A tryptophan near the C-terminus marks this site on the secretion activator protein. It lies at one end of a largely helical surface, where leucines, isoleucines and alanines run between charged side chains. The starting design was a 63-residue minibinder with two helices joined by a loop. Every structure here was computed, and every verdict on binding came from a predicted score for the interface, not from a measurement.

Target sequence: MATFNEAFEGTSAHEGGYVNDPVDRGGETYRGIARVHHPEWTGWQRVDALRGKRGFPNSLDRDTGLQQAVAAFYKDAYWDRFQGDALPDQSVANELYDTAVNMGVRRAVRFLQSALNLLNRDQADYADLIVDGWFGDKTLATVTTLLHEDRSSDALVKLMNIQQGARYVEIMAGDSRQERFARGWIKRV

Starting binder: QSRSKDRREFRKEVRQLFRRFEQKFREARRRNGKSNYKAILQLLDEFEDELKKIIREYLRRRQ

Structure prediction before any mutation:
Amino acid sequence: MATFNEAFEGTSAHEGGYVNDPVDRGGETYRGIARVHHPEWTGWQRVDALRGKRGFPNSLDRDTGLQQAVAAFYKDAYWDRFQGDALPDQSVANELYDTAVNMGVRRAVRFLQSALNLLNRDQADYADLIVDGWFGDKTLATVTTLLHEDRSSDALVKLMNIQQGARYVEIMAGDSRQERFARGWIKRV
Amino acid sequence: QSRSKDRREFRKEVRQLFRRFEQKFREARRRNGKSNYKAILQLLDEFEDELKKIIREYLRRRQ
Repeated sequence: MATFNEAFEGTSAHEGGYVNDPVDRGGETYRGIARVHHPEWTGWQRVDALRGKRGFPNSLDRDTGLQQAVAAFYKDAYWDRFQGDALPDQSVANELYDTAVNMGVRRAVRFLQSALNLLNRDQADYADLIVDGWFGDKTLATVTTLLHEDRSSDALVKLMNIQQGARYVEIMAGDSRQERFARGWIKRV
Repeated sequence: QSRSKDRREFRKEVRQLFRRFEQKFREARRRNGKSNYKAILQLLDEFEDELKKIIREYLRRRQ
């Protein structure tokens, strides 16, 4: 079964540090978690306790309770929404997680569902899923069936990754200031 | 020669790549058996590589 920690360690979206410069950015943020959007996140209690004390903000990185709160935030906000712990393949879970943190859970699940439908041999192996971006028991069962039939996740993961790249093409073509996402995608795999 | 023209040419290249891939993928998808899986994987590898080439060239021109 897939593990969250492997996906979390492999994704760079939460590598940012502490930021609270209102001139440059919108609000207080730690490792990609913005207080404006997540004011009730329990990690802020730990941030608040260390603010104004010696070593701030570097001391945040050494607070193990805060790092656990960061990991729990991302697991709850992304990984658990596609039942990551129940997935029988780490590569599928890693690809879902990476797309989810960069483009949203709904889009990541739609890419998976579309790829599964493209690989079902005109519904011979399993019926088409509704491509709705909701990860339920049907989607999980379909992933499991594909992996049993193909004995590999390679084609599935590649199709999911191609859709991620195509989305970055659309974003970059619409706004050249977003080119960093395409540069990041090219470097992976 | 503007950014606008470069973006239109870039979008056209990507669309043409997707059309070629869709035709090949649809044919490979209709076949039965496990040997077809290798062909599908090879097509996907080729498609990803060609897409990356187009993106790299576009980004290079903008530097």

In the starting model, the binder's second helix ran from the target's Asp150, past Ile162, to that tryptophan, Trp185, and its neighbours. The first helix lay alongside, reaching from the target's Ala173 to Leu118. Each candidate made one change to the best design so far, the parent, and was judged against it.

The first candidate, K52Y, scored far below the parent. In the binder's second helix, Lys52 had rested against the target's Trp185 and Ile186 and hydrogen-bonded to the backbone of Arg188. The tyrosine version could not be placed reliably on the target. Perhaps a rigid ring could not copy a flexible chain that crosses nonpolar surface and ends in an amine.

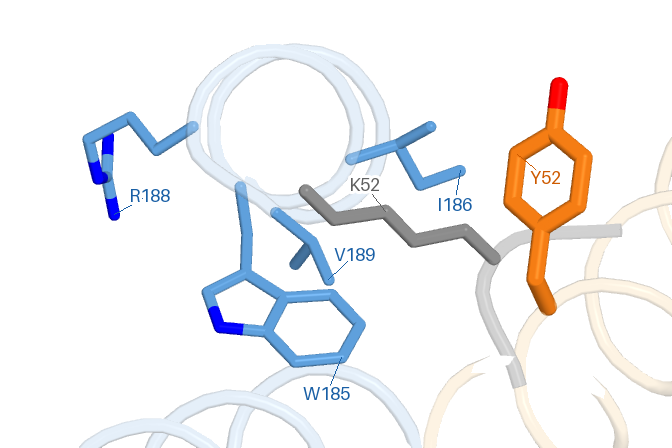
K52Y, with the old side chain in gray, the new one in orange, and the target's Trp185, Ile186, Arg188 and Val189 in blue. Throughout, dashed lines are the polar contacts of just the one model drawn; some don't hold up in repeat predictions, and the text doesn't count them.

L44D was predicted to be severely damaging. The binder's Leu44 had sat in the middle of the site, among the target's Ala155, Lys158, Leu159 and Ile162, and no trustworthy complex emerged with aspartate. Burying a carboxylate there probably cost more than the nearby lysine could repay.

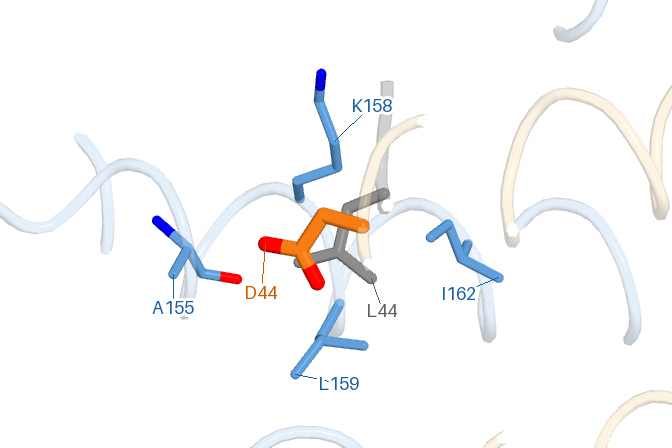
L44D among the target's Ala155, Lys158, Leu159 and Ile162.

At the same position, L44M came out far behind in the prediction. Methionine kept the side chain nonpolar, yet the binder's placement was again uncertain. Taken with the aspartate, this suggests that the patch around the target's Leu159 and Ile162 suited leucine's compact, branched shape as well as its greasiness.

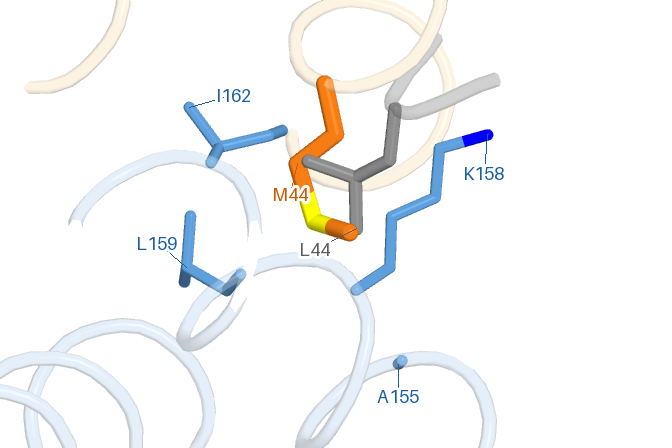
L44M with the target's Ala155, Lys158, Leu159 and Ile162 around it.

Y37W gave a poorer predicted binder. Early in the second helix, Tyr37 had touched the target's Asp150, Ser152 and Ala155, with hydrogen bonds to Ser152 and the Ala155 backbone. Tryptophan met the target's Leu119, Asp150 and Ala155 and hydrogen-bonded to Asp150 instead. Elsewhere, the binder's Phe10 gained contact with the target's Ala173, and its Lys34 settled against the target's Glu149, but these additions apparently did not make up for the tyrosine's bonds.

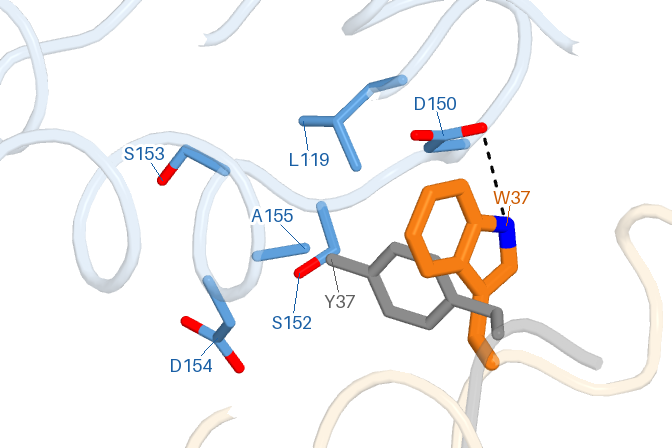
Y37W near the target's Leu119, Asp150, Ser152 and Ala155.

With Y37K, the design was predicted to bind more weakly. The model was too uncertain to show what the lysine touched, so no salt bridge to the target's Asp150 could be claimed. Both replacements removed the phenol, whose combination of ring and hydroxyl may be what fitted this polar corner.

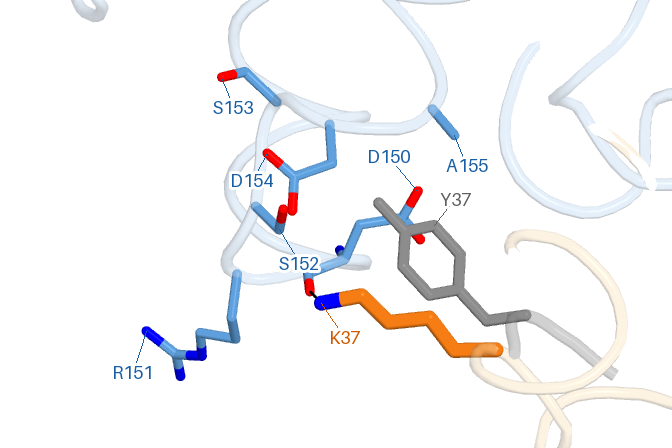
Y37K beside the target's stretch from Asp150 to Ala155.

L59F came out ahead in the prediction. Near the end of the second helix, Leu59 had contacted the target's Met172, Glu179 and Arg183. Phenylalanine kept those partners and also reached Ile186, so the larger ring plausibly filled spare room. Farther away, the binder's Phe18 picked up the target's Gln163, and its Leu51 the target's Ile162 and Gly165. The binder's Arg11 stopped resting against the target's Ala173, and its Glu48 lost a hydrogen bond to the target's Asn161. This candidate became the parent.

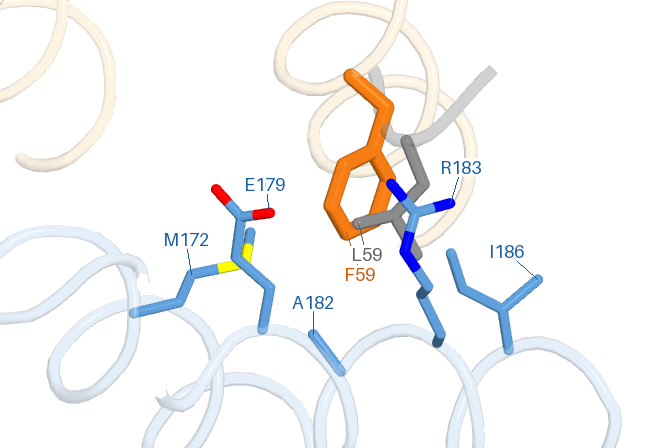
L59F with the target's Met172, Glu179, Ala182, Arg183 and Ile186.

F18S scored far below this new parent. From the binder's first helix, Phe18 had covered the target's Gln163 and Ala166, whereas serine made no lasting contact. The binder's Glu48 also lost touch with the target's Trp185, and its Lys52 lost a hydrogen bond to the target's Ile186 backbone. A small polar side chain probably left the surface over Ala166 uncovered.

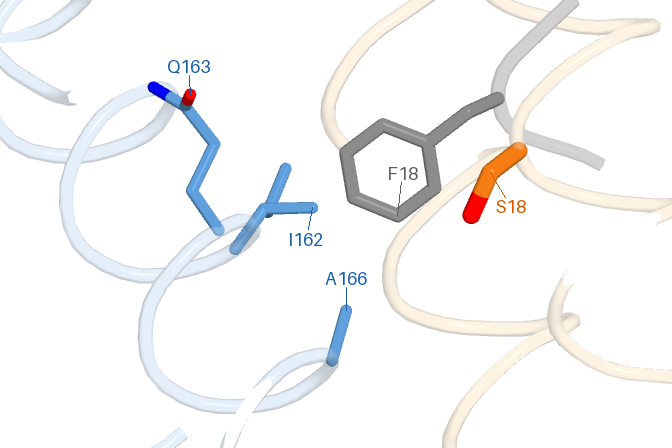
F18S opposite the target's Ile162, Gln163 and Ala166.

In the binder's loop, S35A was predicted to be damaging. Neither serine nor alanine held a steady contact with the target, although the neighbouring Lys34 lost its contact with the target's Arg121. The contacts do not really explain the result; serine may have helped shape the turn between the helices.

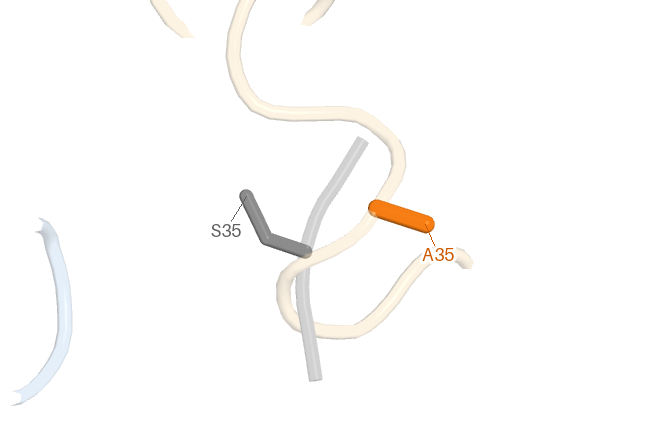
S35A, with the old binder laid onto the new pose and no target residue near enough to draw.

L41Q produced a much poorer predicted binder. Leu41, on the binder's second helix, had leaned against the target's Asp154 and Ala155, and the glutamine candidate had no dependable bound arrangement. Despite the aspartate next door, the useful role here was probably nonpolar cover, which an amide supplies poorly.

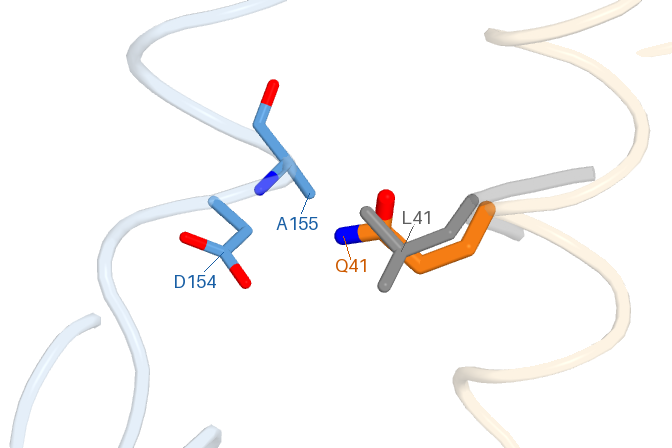
L41Q next to the target's Asp154 and Ala155.

The prediction put F47S far behind the parent. Midway along the second helix, Phe47 had lain against the target's Leu159 and Ile162, while serine only grazed Ile162. Other contacts shifted: the binder's Arg15 gained a salt bridge to the target's Glu170, for example, and its Phe10 left the target's Val169. The gains did not compensate, presumably because central hydrophobic surface was left poorly covered.

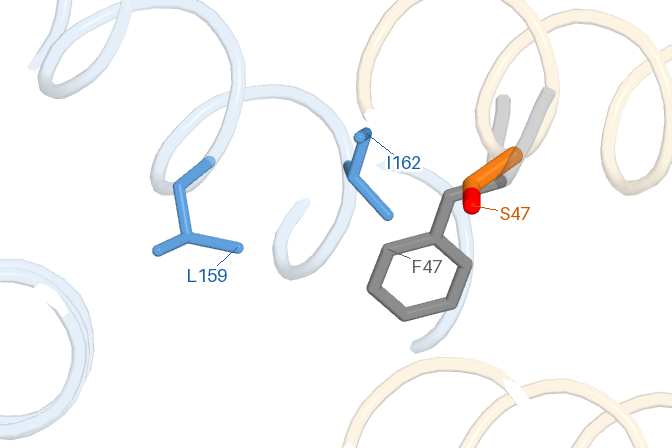
F47S facing the target's Leu159 and Ile162.

The F25Y candidate was predicted to bind much more weakly. Phe25, in the binder's first helix, had nestled against the target's Leu118 and Leu119. Adding just a hydroxyl left the model without a convincing placement. A likely reason is that the oxygen found neither room nor a hydrogen-bonding partner among the leucines.

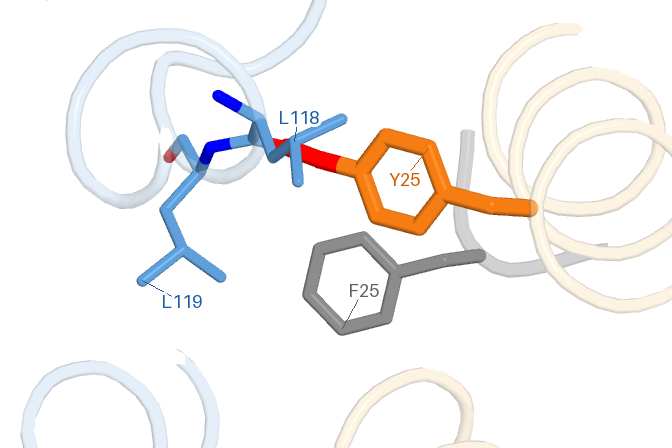
F25Y alongside the target's Leu118 and Leu119.

L51A scored far below the parent. The binder's Leu51 had spanned the target's Ile162, Gly165, Ala166 and Trp185, and the alanine version yielded no reliable complex. Glycine and alanine leave a low spot on a helix surface, and a methyl group was probably too short to reach into this one.

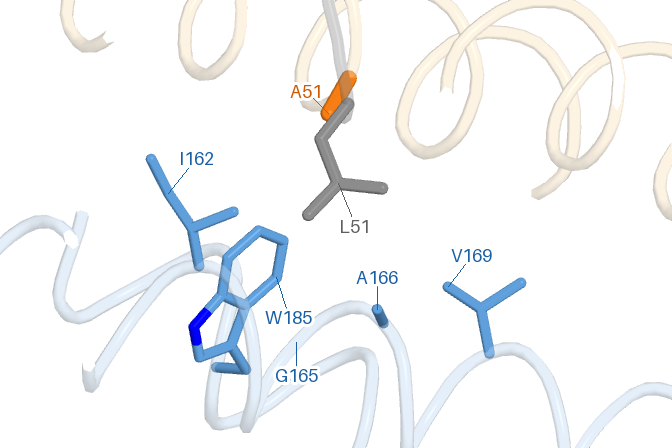
L51A amid the target's Ile162, Gly165, Ala166, Val169 and Trp185.

F47W was predicted to be strongly advantageous. Tryptophan touched the same target residues as phenylalanine had, Leu159 and Ile162, and the binder's Phe25 now reached Leu159 too. The partners alone hardly explain so large an effect, but the broader indole may have covered them more completely. That reading fits the order at this position, with serine behind phenylalanine and tryptophan ahead. The change was carried forward with L59F in the new parent.

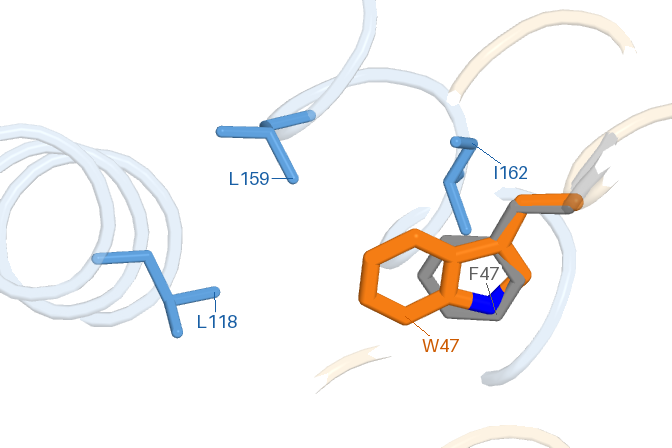
F47W facing the target's Leu118, Leu159 and Ile162.

On that background, F18L scored about level with the parent and was not kept. The binder's Phe18 had been touching the target's Ile162, Gln163 and Ala166; leucine retained only Ala166. The binder's Arg15 gained a salt bridge to the target's Glu170, while its Phe59 slipped off the target's Ile186. Given the serine result, albeit in an earlier parent, nonpolar bulk seemed to matter more here than aromaticity.

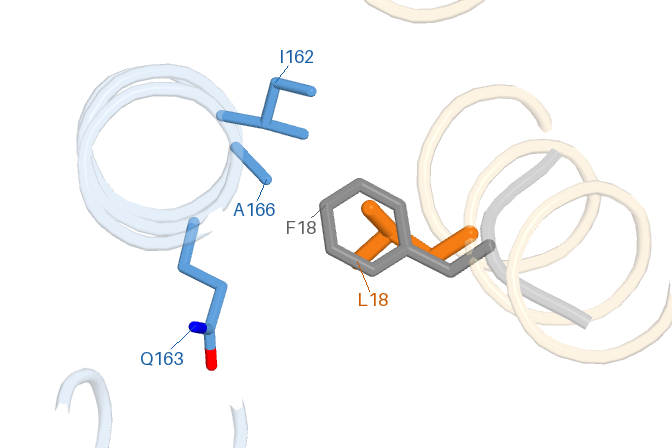
F18L opposite the target's Ile162, Gln163 and Ala166.

D45W came out far behind in the prediction. On the binder's second helix, Asp45 had formed a salt bridge with the target's Lys158, and tryptophan found no stable partner in its place. The change apparently traded a useful charge pair for a large ring with nothing to cover.

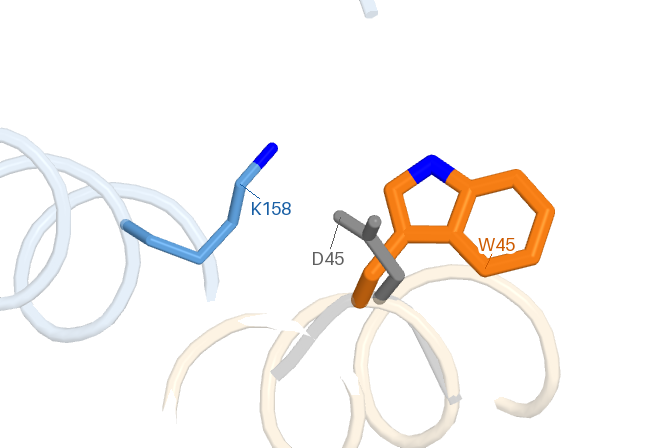
D45W near the target's Lys158.

E48Q was predicted to be tolerated, with no clear gain or loss, so the parent stood. The binder's Glu48 had paired with the target's Lys158 and touched Ile162. Glutamine gave up the salt bridge but kept Ile162, hydrogen-bonded to the target's Asn161, and met Trp185 and Val189. Those contacts may have offset the missing charge.

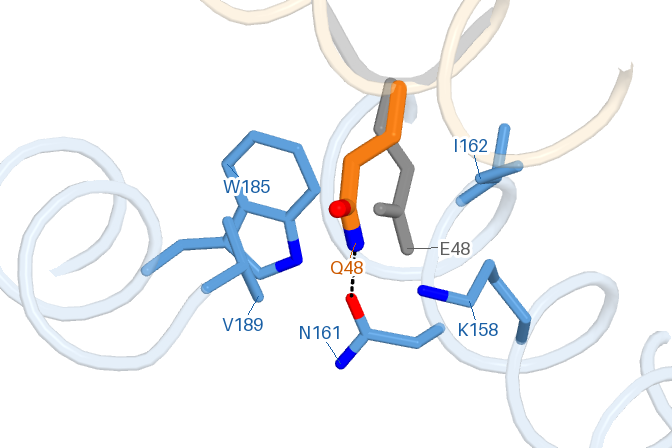
E48Q among the target's Lys158, Asn161, Ile162, Trp185 and Val189.

Near the binder's N-terminus, R7W left predicted binding essentially unchanged and was not adopted. Arg7 had lain against the target's Ala173 and hydrogen-bonded to its backbone. Tryptophan touched the target's Glu170 and Ala173 without that bond, and the binder's Arg62 no longer rested against the target's Glu179. It looked like an even exchange at the rim of the site.

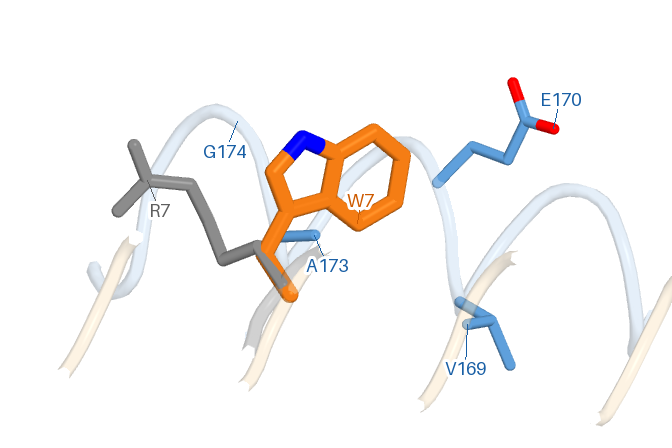
R7W beside the target's Val169, Glu170, Ala173 and Gly174.

R56L scored about the same as the parent, which was retained. From the binder's second helix, arginine and leucine each contacted the target's Ile186, although the binder's Phe59 lost its own contact with that residue. Arginine was probably contributing its hydrocarbon stem, which leucine could replace.

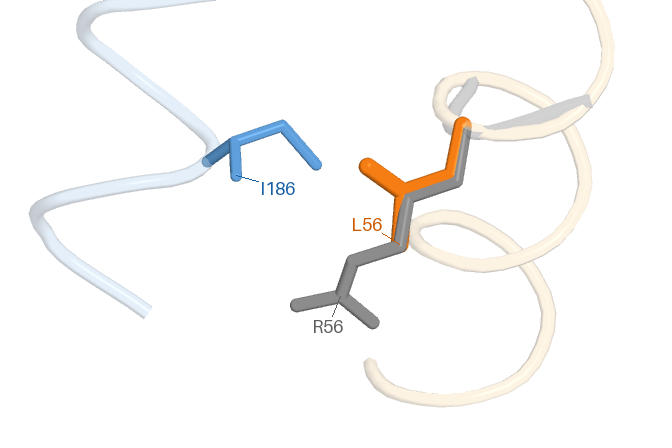
R56L next to the target's Ile186.

The best design overall carried F47W and L59F. It was predicted to bind much more tightly than the starting design, with a confidently modelled interface.

Final binder: QSRSKDRREFRKEVRQLFRRFEQKFREARRRNGKSNYKAILQLLDEWEDELKKIIREYFRRRQ

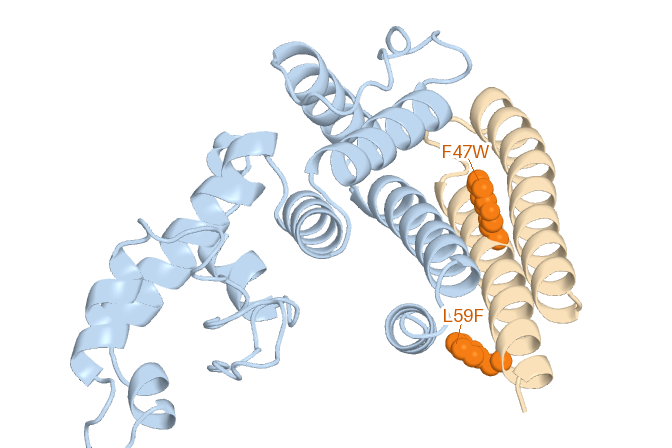
The whole final complex, with the target in pale blue, the binder in pale orange, and the binder's Trp47 and Phe59 as orange spheres.

What the predictions favored against this target was closely fitted nonpolar cover running from its Leu118 and Leu119, across Leu159 and Ile162, to Trp185 and Ile186. On the binder, that meant tryptophan at 47, phenylalanine at 25 and 59, leucine at 41, 44 and 51, and a sizeable hydrophobic residue, phenylalanine or leucine, at 18. Both improvements put a larger aromatic side chain where a nonpolar one already touched the target.

Around that core, the predictions preferred keeping the binder's Tyr37 for the polar corner, Asp45 for the target's Lys158, Lys52 for the target's C-terminal backbone, and Ser35 in the loop. Binder positions 7, 48 and 56 each accepted the one alternative tried. The changes to avoid were shrinking the core side chains or making them polar, even by a hydroxyl, swapping the branched leucine at 44 for methionine, and putting aromatic rings in place of the charged residues at 45 and 52.